# Reshaping an antibody interface on a DUF7803 domain

The binder, an antibody Fv, covered a patch where one helix of its target ended, a short loop turned and the next helix began. The target was a DUF7803 domain-containing protein from Pentapetalae. Every structure here was computed, as was every verdict on whether a change helped, hurt or preserved binding; nothing was measured.

Target: MPLDLAKERASQLESETTTLDRRLILASGIEGAEGFRQRWSLHGRLTDTKKRLEALKQGLENRKNKDNITASIKALTTRKWFFW

Starting Fv: VH: DVQLQESGPSLVKPSQTLSLTCSVTGDSITSGFWSWIRKFPGNRLEYMGYVYDSGSTFYNPSLKSRISITRDTSKNQYYLDLNSVTTEDTATYYCANKEFAYWGQGTLVTVSA VL: DIVLTQSPATLSVTPGNSVSLSCRASQSVFRDLHWYQQKSHESPRLLIKYASTRESGIPSRFRGRGRGTRFRLSINSVETEDFGMYFCQQVFRPPSTFGGGTKLEIK

This is the structural model for those sequences.
Amino acid sequence: MPLDLAKERASQLESETTTLDRRLILASGIEGAEGFRQRWSLHGRLTDTKKRLEALKQGLENRKNKDNITASIKALTTRKWFFW
Amino acid sequence: DVQLQESGPSLVKPSQTLSLTCSVTGDSITSGFWSWIRKFPGNRLEYMGYVYDSGSTFYNPSLKSRISITRDTSKNQYYLDLNSVTTEDTATYYCANKEFAYWGQGTLVTVSA
Amino acid sequence: DIVLTQSPATLSVTPGNSVSLSCRASQSVFRDLHWYQQKSHESPRLLIKYASTRESGIPSRFRGRGRGTRFRLSINSVETEDFGMYFCQQVFRPPSTFGGGTKLEIK
């Protein structure tokens, strides 16, 4: 994955995290089974999104260290594949 | 009427992977949340995680990514894999349905050398 | 994680008397709290869902109440079949968490 695309992907994931947090606040007042479904679904999605964002940030940091073997685009691409 | 039943080995050695199956009848696992919970000696219960809808999962962070929950919708079964077990993973393991109304009978898994 | 604290740890009662069990949450779980009974070598049995709704088939002597951080389970006129462990569970958000339990035993 090119560096520019990786940075854009990270920004998209940060925005998604903010959106999911807002939806969780709105769902906090919904009672019963419907509230359960919404909150638990949103928590699952938020957890997955944060995990993907952290993996991408780690890959970007590894590239900056100029250790090309350890900070390779393959590591970023591989981690993205595991989350799809 | 919904029924869940756990199956798998009762003894696992340290460092191995604990693998369990939950067989479900009376409802489809393609809808809702399908969970794993364990009860340690001393009556402490721990929620482990779920598989949901089309295969999305949530795992308790306390399990430090050692956990994997998968499913086979054609068999109406879902599975628990817990990697790198230690004696502290000795517990009775339960599967439970979406709103925790139905639980399996539980299976005791002992982790011992 | 949301911590649930149950009290008392053990409650001794003569059949026919009434009891009340406490569950406190470290932060608000609104009404998203379930109560279970678990007897030796059995699975947890759901008694009360969403703080106050009895599960189908649960006797009316079991009543739940509470909202936010403080919840109680009442058992009116305890019967010999009621002895065992009682747990609360928050289902407000994952990971779900459980209380340490209250043992109800014959006096």

Numbering runs sequentially along each chain, and binder residues are marked VH or VL. Each variant was made from, and compared with, the best design so far, called the parent.

## VH Y52W, VH F58Y and VL V91L

Upon these changes, the complex was predicted to form about as readily. VH W52 still touched target S41, and VH Y58 kept target T47 but lost G44. VL L91, like valine, lay against target F36 and hydrogen-bonded to W40 through the backbone. The starting design remained the parent.

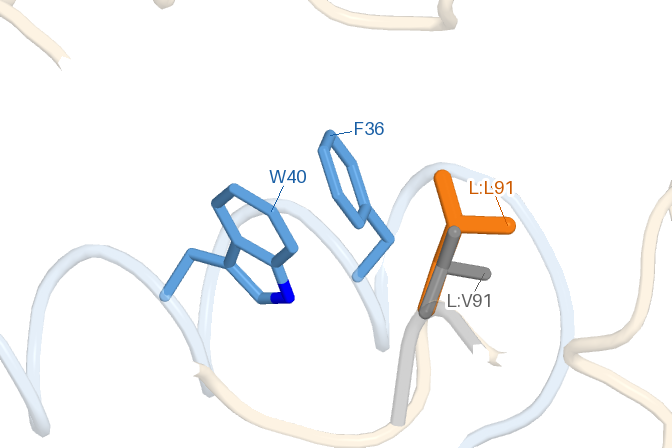
VL V91L beside target F36 and W40, with the old side chain gray, the new one orange and target residues blue. Throughout, dashed lines are the polar contacts of just the one model drawn; the text follows the consensus of the predictions, so the two can differ.

## VH K98L, VL F92D and VL P94F

Given these changes, the binder was expected to bind far worse. It could not be placed reliably on the target. In the parent, VH K98 only grazed target F36, but VL F92 covered target S28 and R39, and VL P94 met target W40 and H43. Disturbing both CDR-L3 positions may have been the larger problem.

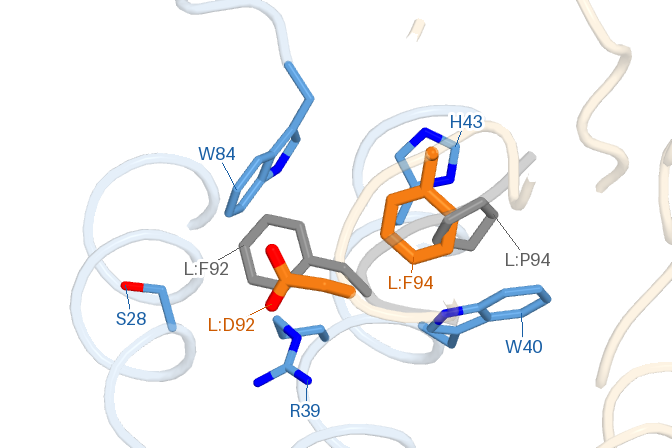
VL P94F and F92D near target S28, R39, W40 and H43.

## VH Y50R

Edited this way, the binder was predicted to bind much less strongly. The tyrosine had rested against target W40 and hydrogen-bonded to its backbone. Arginine gave no dependable model, perhaps because a flexible, charged chain could not reproduce the phenol's fit.

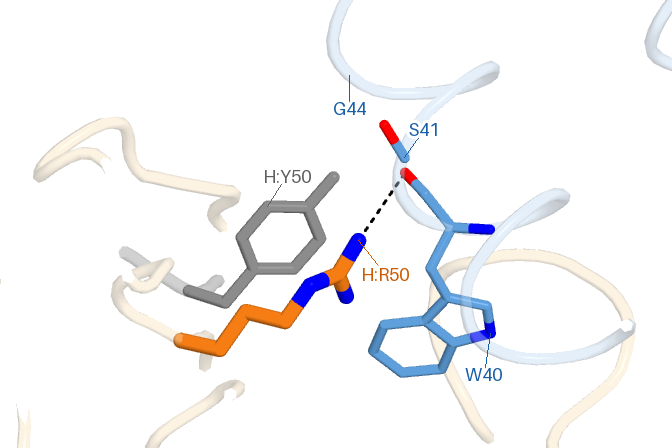
VH Y50R near target W40, S41 and G44.

## VL P94F

With this change alone, the modelled complex formed far less readily. Its geometry was uncertain. Proline had touched target W40 and H43 while restraining the CDR-L3 backbone, and phenylalanine probably sacrificed that compact shape. This change could by itself account for the earlier loss with VH K98L and VL F92D.

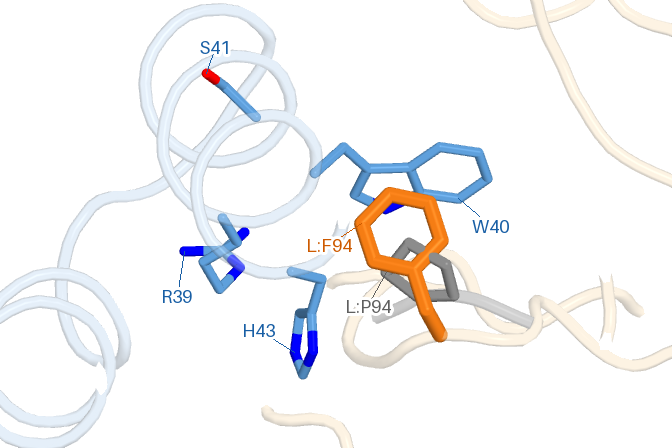
VL P94F, laid onto the parent's pose, near target W40 and H43.

## VL F30I, R93P and P94F

This trio was expected to make binding worse. The replaced residues had contacted target S28, H43 and W40, and the variant had no reliable placement. The setback was smaller than with VL P94F alone, which the contacts did not explain.

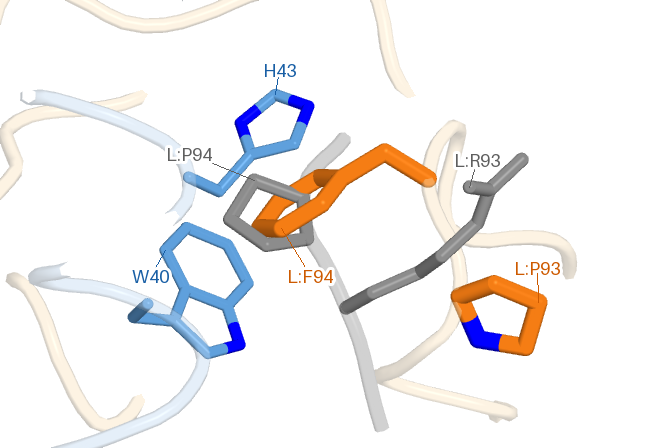
VL P94F and R93P beside target W40 and H43.

## VL Y50W, V91I and R93E

So edited, the binder was predicted to bind more strongly. VL W50 kept tyrosine's contacts with target G32 and A33, and its larger ring also reached F36. VL I91 retained target F36 and the backbone bond to W40, while VL E93 touched target H43 as arginine had. The unchanged VH E99 also came against target F36.

Fuller burial of that phenylalanine was a plausible cause, although no change was isolated. All three were carried forward in the new parent.

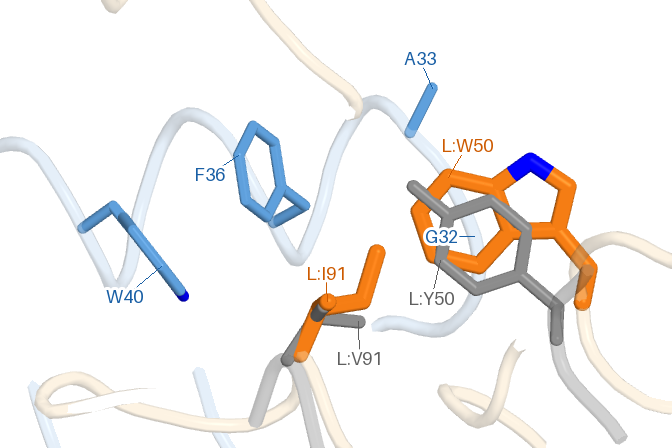
VL Y50W and V91I around target G32, A33, F36 and W40.

## VH Y50A, VH E99Y and VL F30R

Upon these changes, the complex was predicted to form far less readily. No trustworthy arrangement emerged. Alanine removed the VH Y50 ring from target W40, along with its hydrogen bonds to the W40 and G44 backbone. Tyrosine could not keep the salt bridge from VH E99 to target R37, and arginine replaced the VL ring at target S28. Any of these could have contributed.

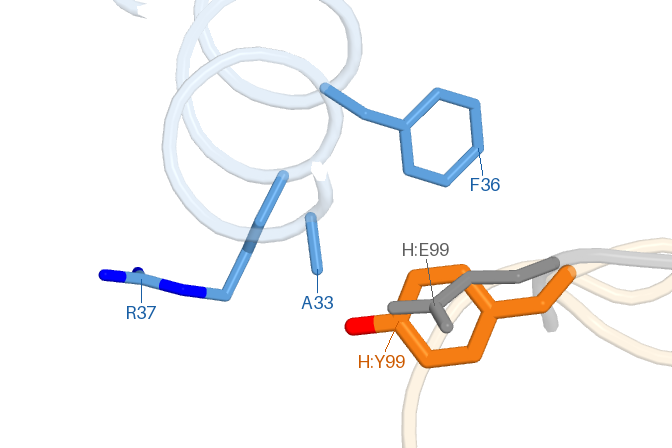
VH E99Y near target A33, F36 and R37.

## VH S54G, VL F30V and VL I91N

A binder given this set was expected to bind far worse. Its position was unresolved. VH S54 had made no steady contact, so suspicion fell on the smaller side chain at target S28 and on the polar asparagine where VL I91 had covered the nonpolar ring of target F36.

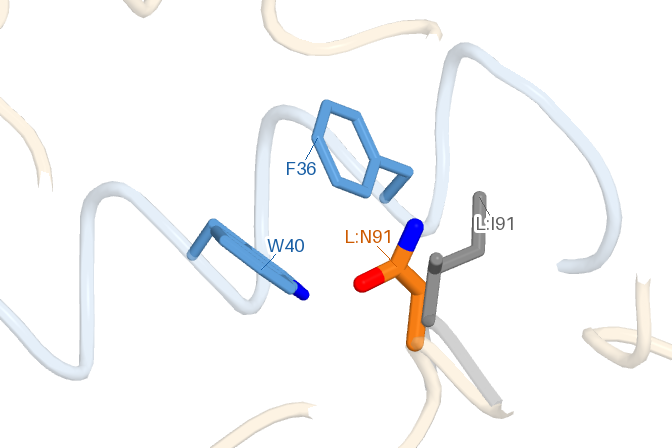
VL I91N, laid onto the parent's pose, beside target F36 and W40.

## VH F33L, VH F100G and VL I91L

With these changes, the binder was predicted to bind less strongly. VH L33 kept target F36 and W40 but no longer reached R37 or S41. Glycine gave up the contacts of VH F100 with both target rings, whereas VL L91 preserved those of isoleucine. The loss of aromatic surface from VH was the likelier cause.

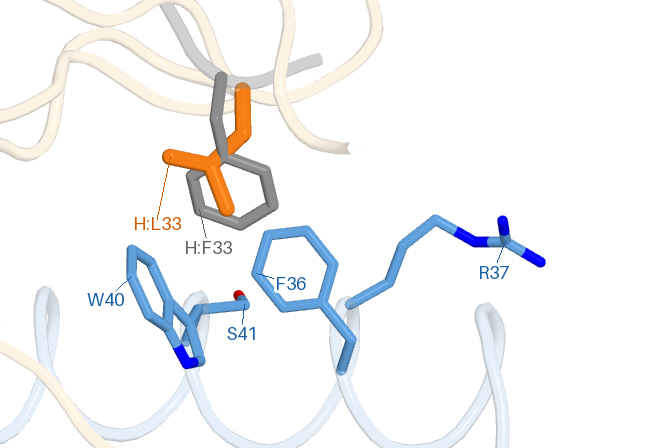
VH F33L near target F36, R37, W40 and S41.

## VH F58Y, VL D32S and VL F92I

Upon these changes, the modelled complex formed about as readily. VH Y58 settled against target T47, which phenylalanine had only brushed. VL S32 exchanged the salt bridge with target R39 for a hydrogen bond. VL I92 kept its contact and backbone bond with R39, but both it and VL F30 lost target S28. The salt bridge appeared dispensable in this combination, though the parent was retained.

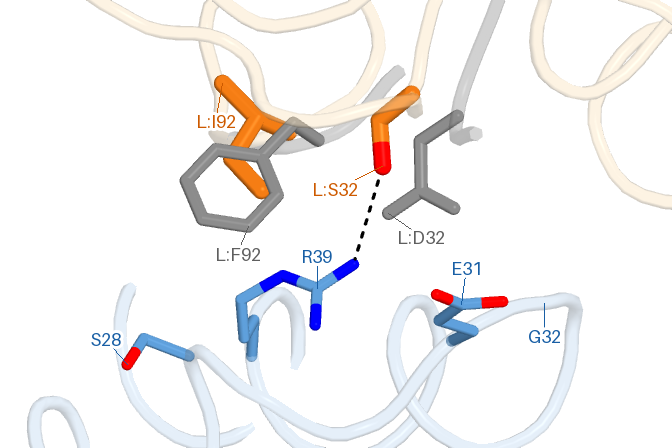
VL F92I and D32S near target S28, E31, G32 and R39.

## VL D32F

Given this single change, the binder was expected to bind better. Aspartate had formed a salt bridge with target R39, whereas phenylalanine lay against S28, G35, F36 and R39. Glycine leaves room on a helix surface, and a ring filling that space probably gained more than the exposed charge pair had offered.

The gain came even though VH Y50 lost its hydrogen bonds to the target backbone and VH F33 lost target S41. This variant became the parent.

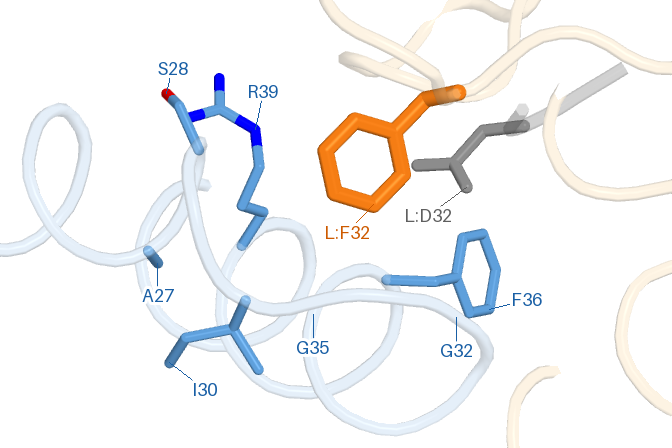
VL D32F among target S28, G35, F36 and R39.

## VH Y52M, VH E99N and VL F32Y

Edited at these positions, the binder was predicted to bind much less strongly. VH M52 made firmer contact with target S41, but VH N99 lost glutamate's contacts with target A33 and F36 and its salt bridge to R37. VL Y32 kept target G35 and F36, yet left S28 and R39 to touch E31 and hydrogen-bond to the I30 backbone. The lost charge, the shifted ring or both may have been responsible.

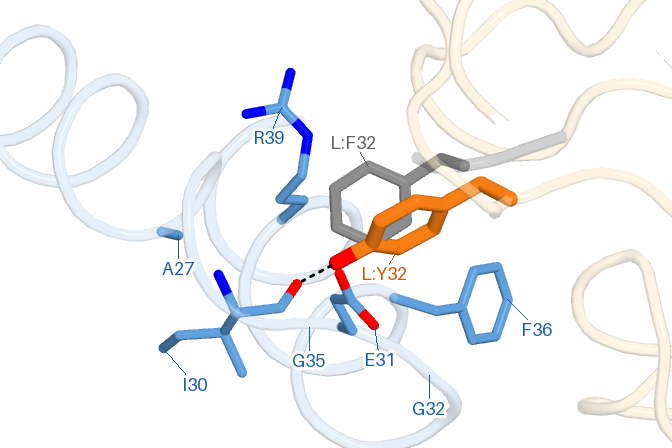
VL F32Y near target I30, E31, G35, F36 and R39.

## VH Y50F, VL F30L and VL E93Y

Upon these changes, the complex was predicted to form far less readily. The parent's residues had met target W40, S28 and H43, respectively, but the variant could not be positioned with confidence. VH Y50F removed only a hydroxyl, yet its accompanying changes left it unclear whether that mattered.

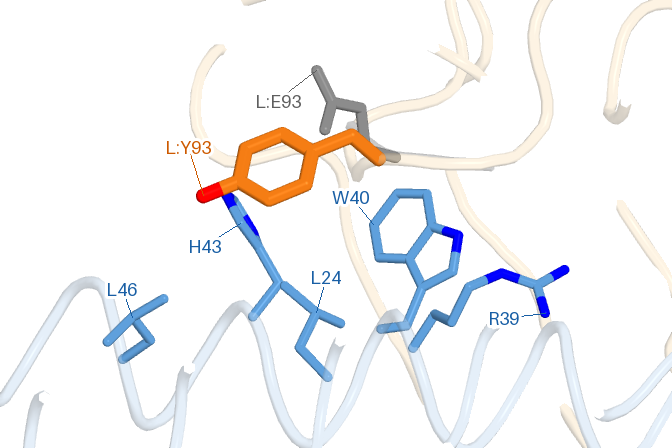
VL E93Y near target R39, W40 and H43.

## VH E99Q, VH F100G and VL F32M

Given these changes, the binder was expected to bind far worse. No convincing complex was obtained. Glutamine removed the charge paired with target R37, while glycine and methionine replaced rings that had bordered target F36. Together they probably stripped too much from around that residue.

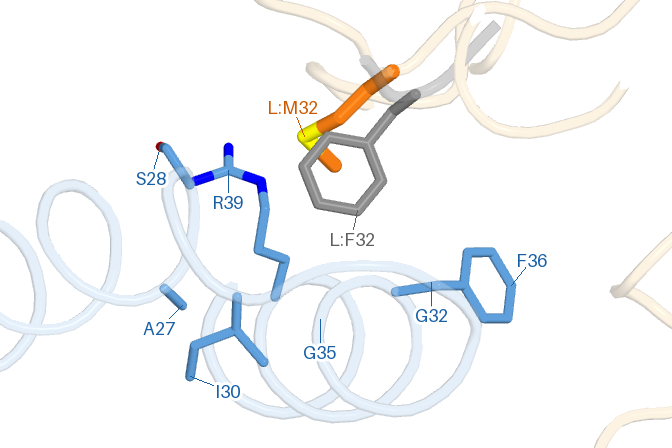
VL F32M, laid onto the parent's pose, near target S28, G35, F36 and R39.

## VL S96F

With this change, the binder was predicted to bind much less strongly. Serine had touched target W40, but phenylalanine made no steady contact, and VH Y47 and Y50 lost W40 too. New contacts elsewhere, including a hydrogen bond from VH S56 to target D48, did not compensate. The bulky ring apparently disrupted the tryptophan's pocket and shifted the binder.

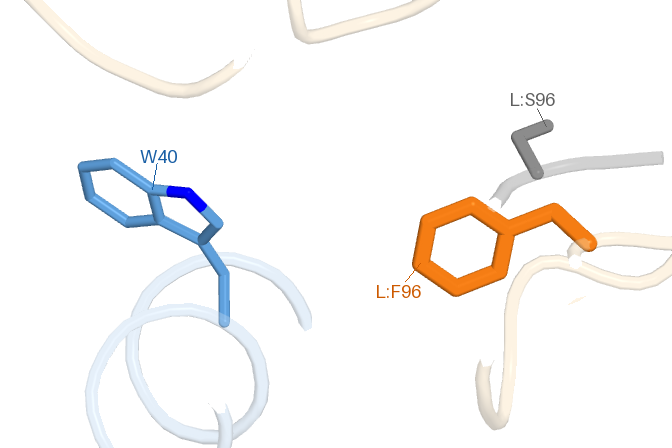
VL S96F beside target W40.

## VH Y50H, VL F30L and VL P94A

Upon these changes, the modelled complex formed far less readily. Its structure remained uncertain. VH Y50 and VL P94 had both bordered target W40, so a smaller ring and a looser loop may have opened that pocket. The replacement of VL F30 at target S28 could also have contributed.

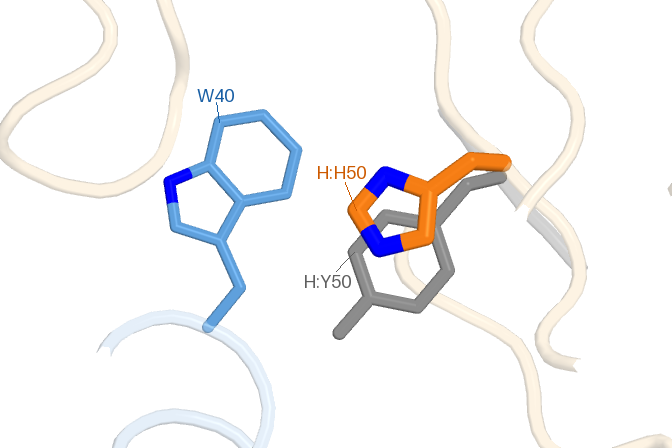
VH Y50H, laid onto the parent's pose, beside target W40.

## The resulting design

The best design carried VL D32F, Y50W, V91I and R93E, with VH unchanged. It was predicted to bind far better than the start, and its modelled interface was moderately confident.

Final Fv: VH: DVQLQESGPSLVKPSQTLSLTCSVTGDSITSGFWSWIRKFPGNRLEYMGYVYDSGSTFYNPSLKSRISITRDTSKNQYYLDLNSVTTEDTATYYCANKEFAYWGQGTLVTVSA VL: DIVLTQSPATLSVTPGNSVSLSCRASQSVFRFLHWYQQKSHESPRLLIKWASTRESGIPSRFRGRGRGTRFRLSINSVETEDFGMYFCQQIFEPPSTFGGGTKLEIK

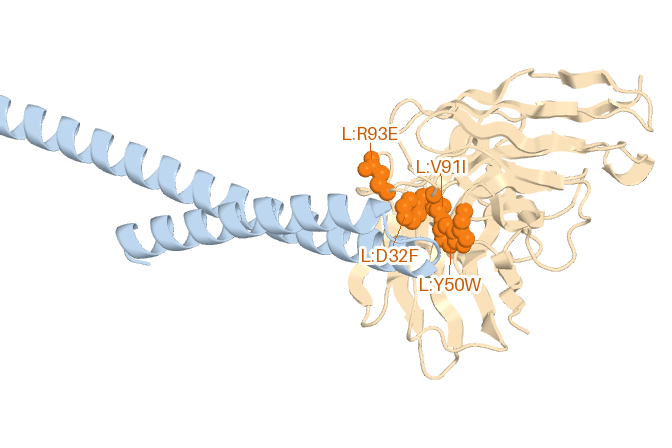
The whole final complex, with the target pale blue, the binder pale orange and side chains that differ from the start as orange spheres.

## What this target wants

The predictions favored enclosing target F36 and W40. Around F36, they favored aromatic residues at VH 33, VH 100, VL 32 and VL 50, with a branched nonpolar side chain at VL 91. VL F32, which also covered target G35 and R39, was the only improvement traced to a single change.

Around W40, they favored keeping VH Y50, the compact VL P94 and the small VL S96, with VH Y47 completing the pocket. At the rim, the best design paired VH E99 with target R37, set VL F30 and F92 against target S28, and bonded the CDR-L3 backbone to target R39 and W40. Support for VH E99 and VL F30 came only from combined changes.

The predictions argued most directly against bulky rings at VL 94 or 96 and arginine at VH 50, and more tentatively against shrinking the VH aromatics or neutralizing VH E99.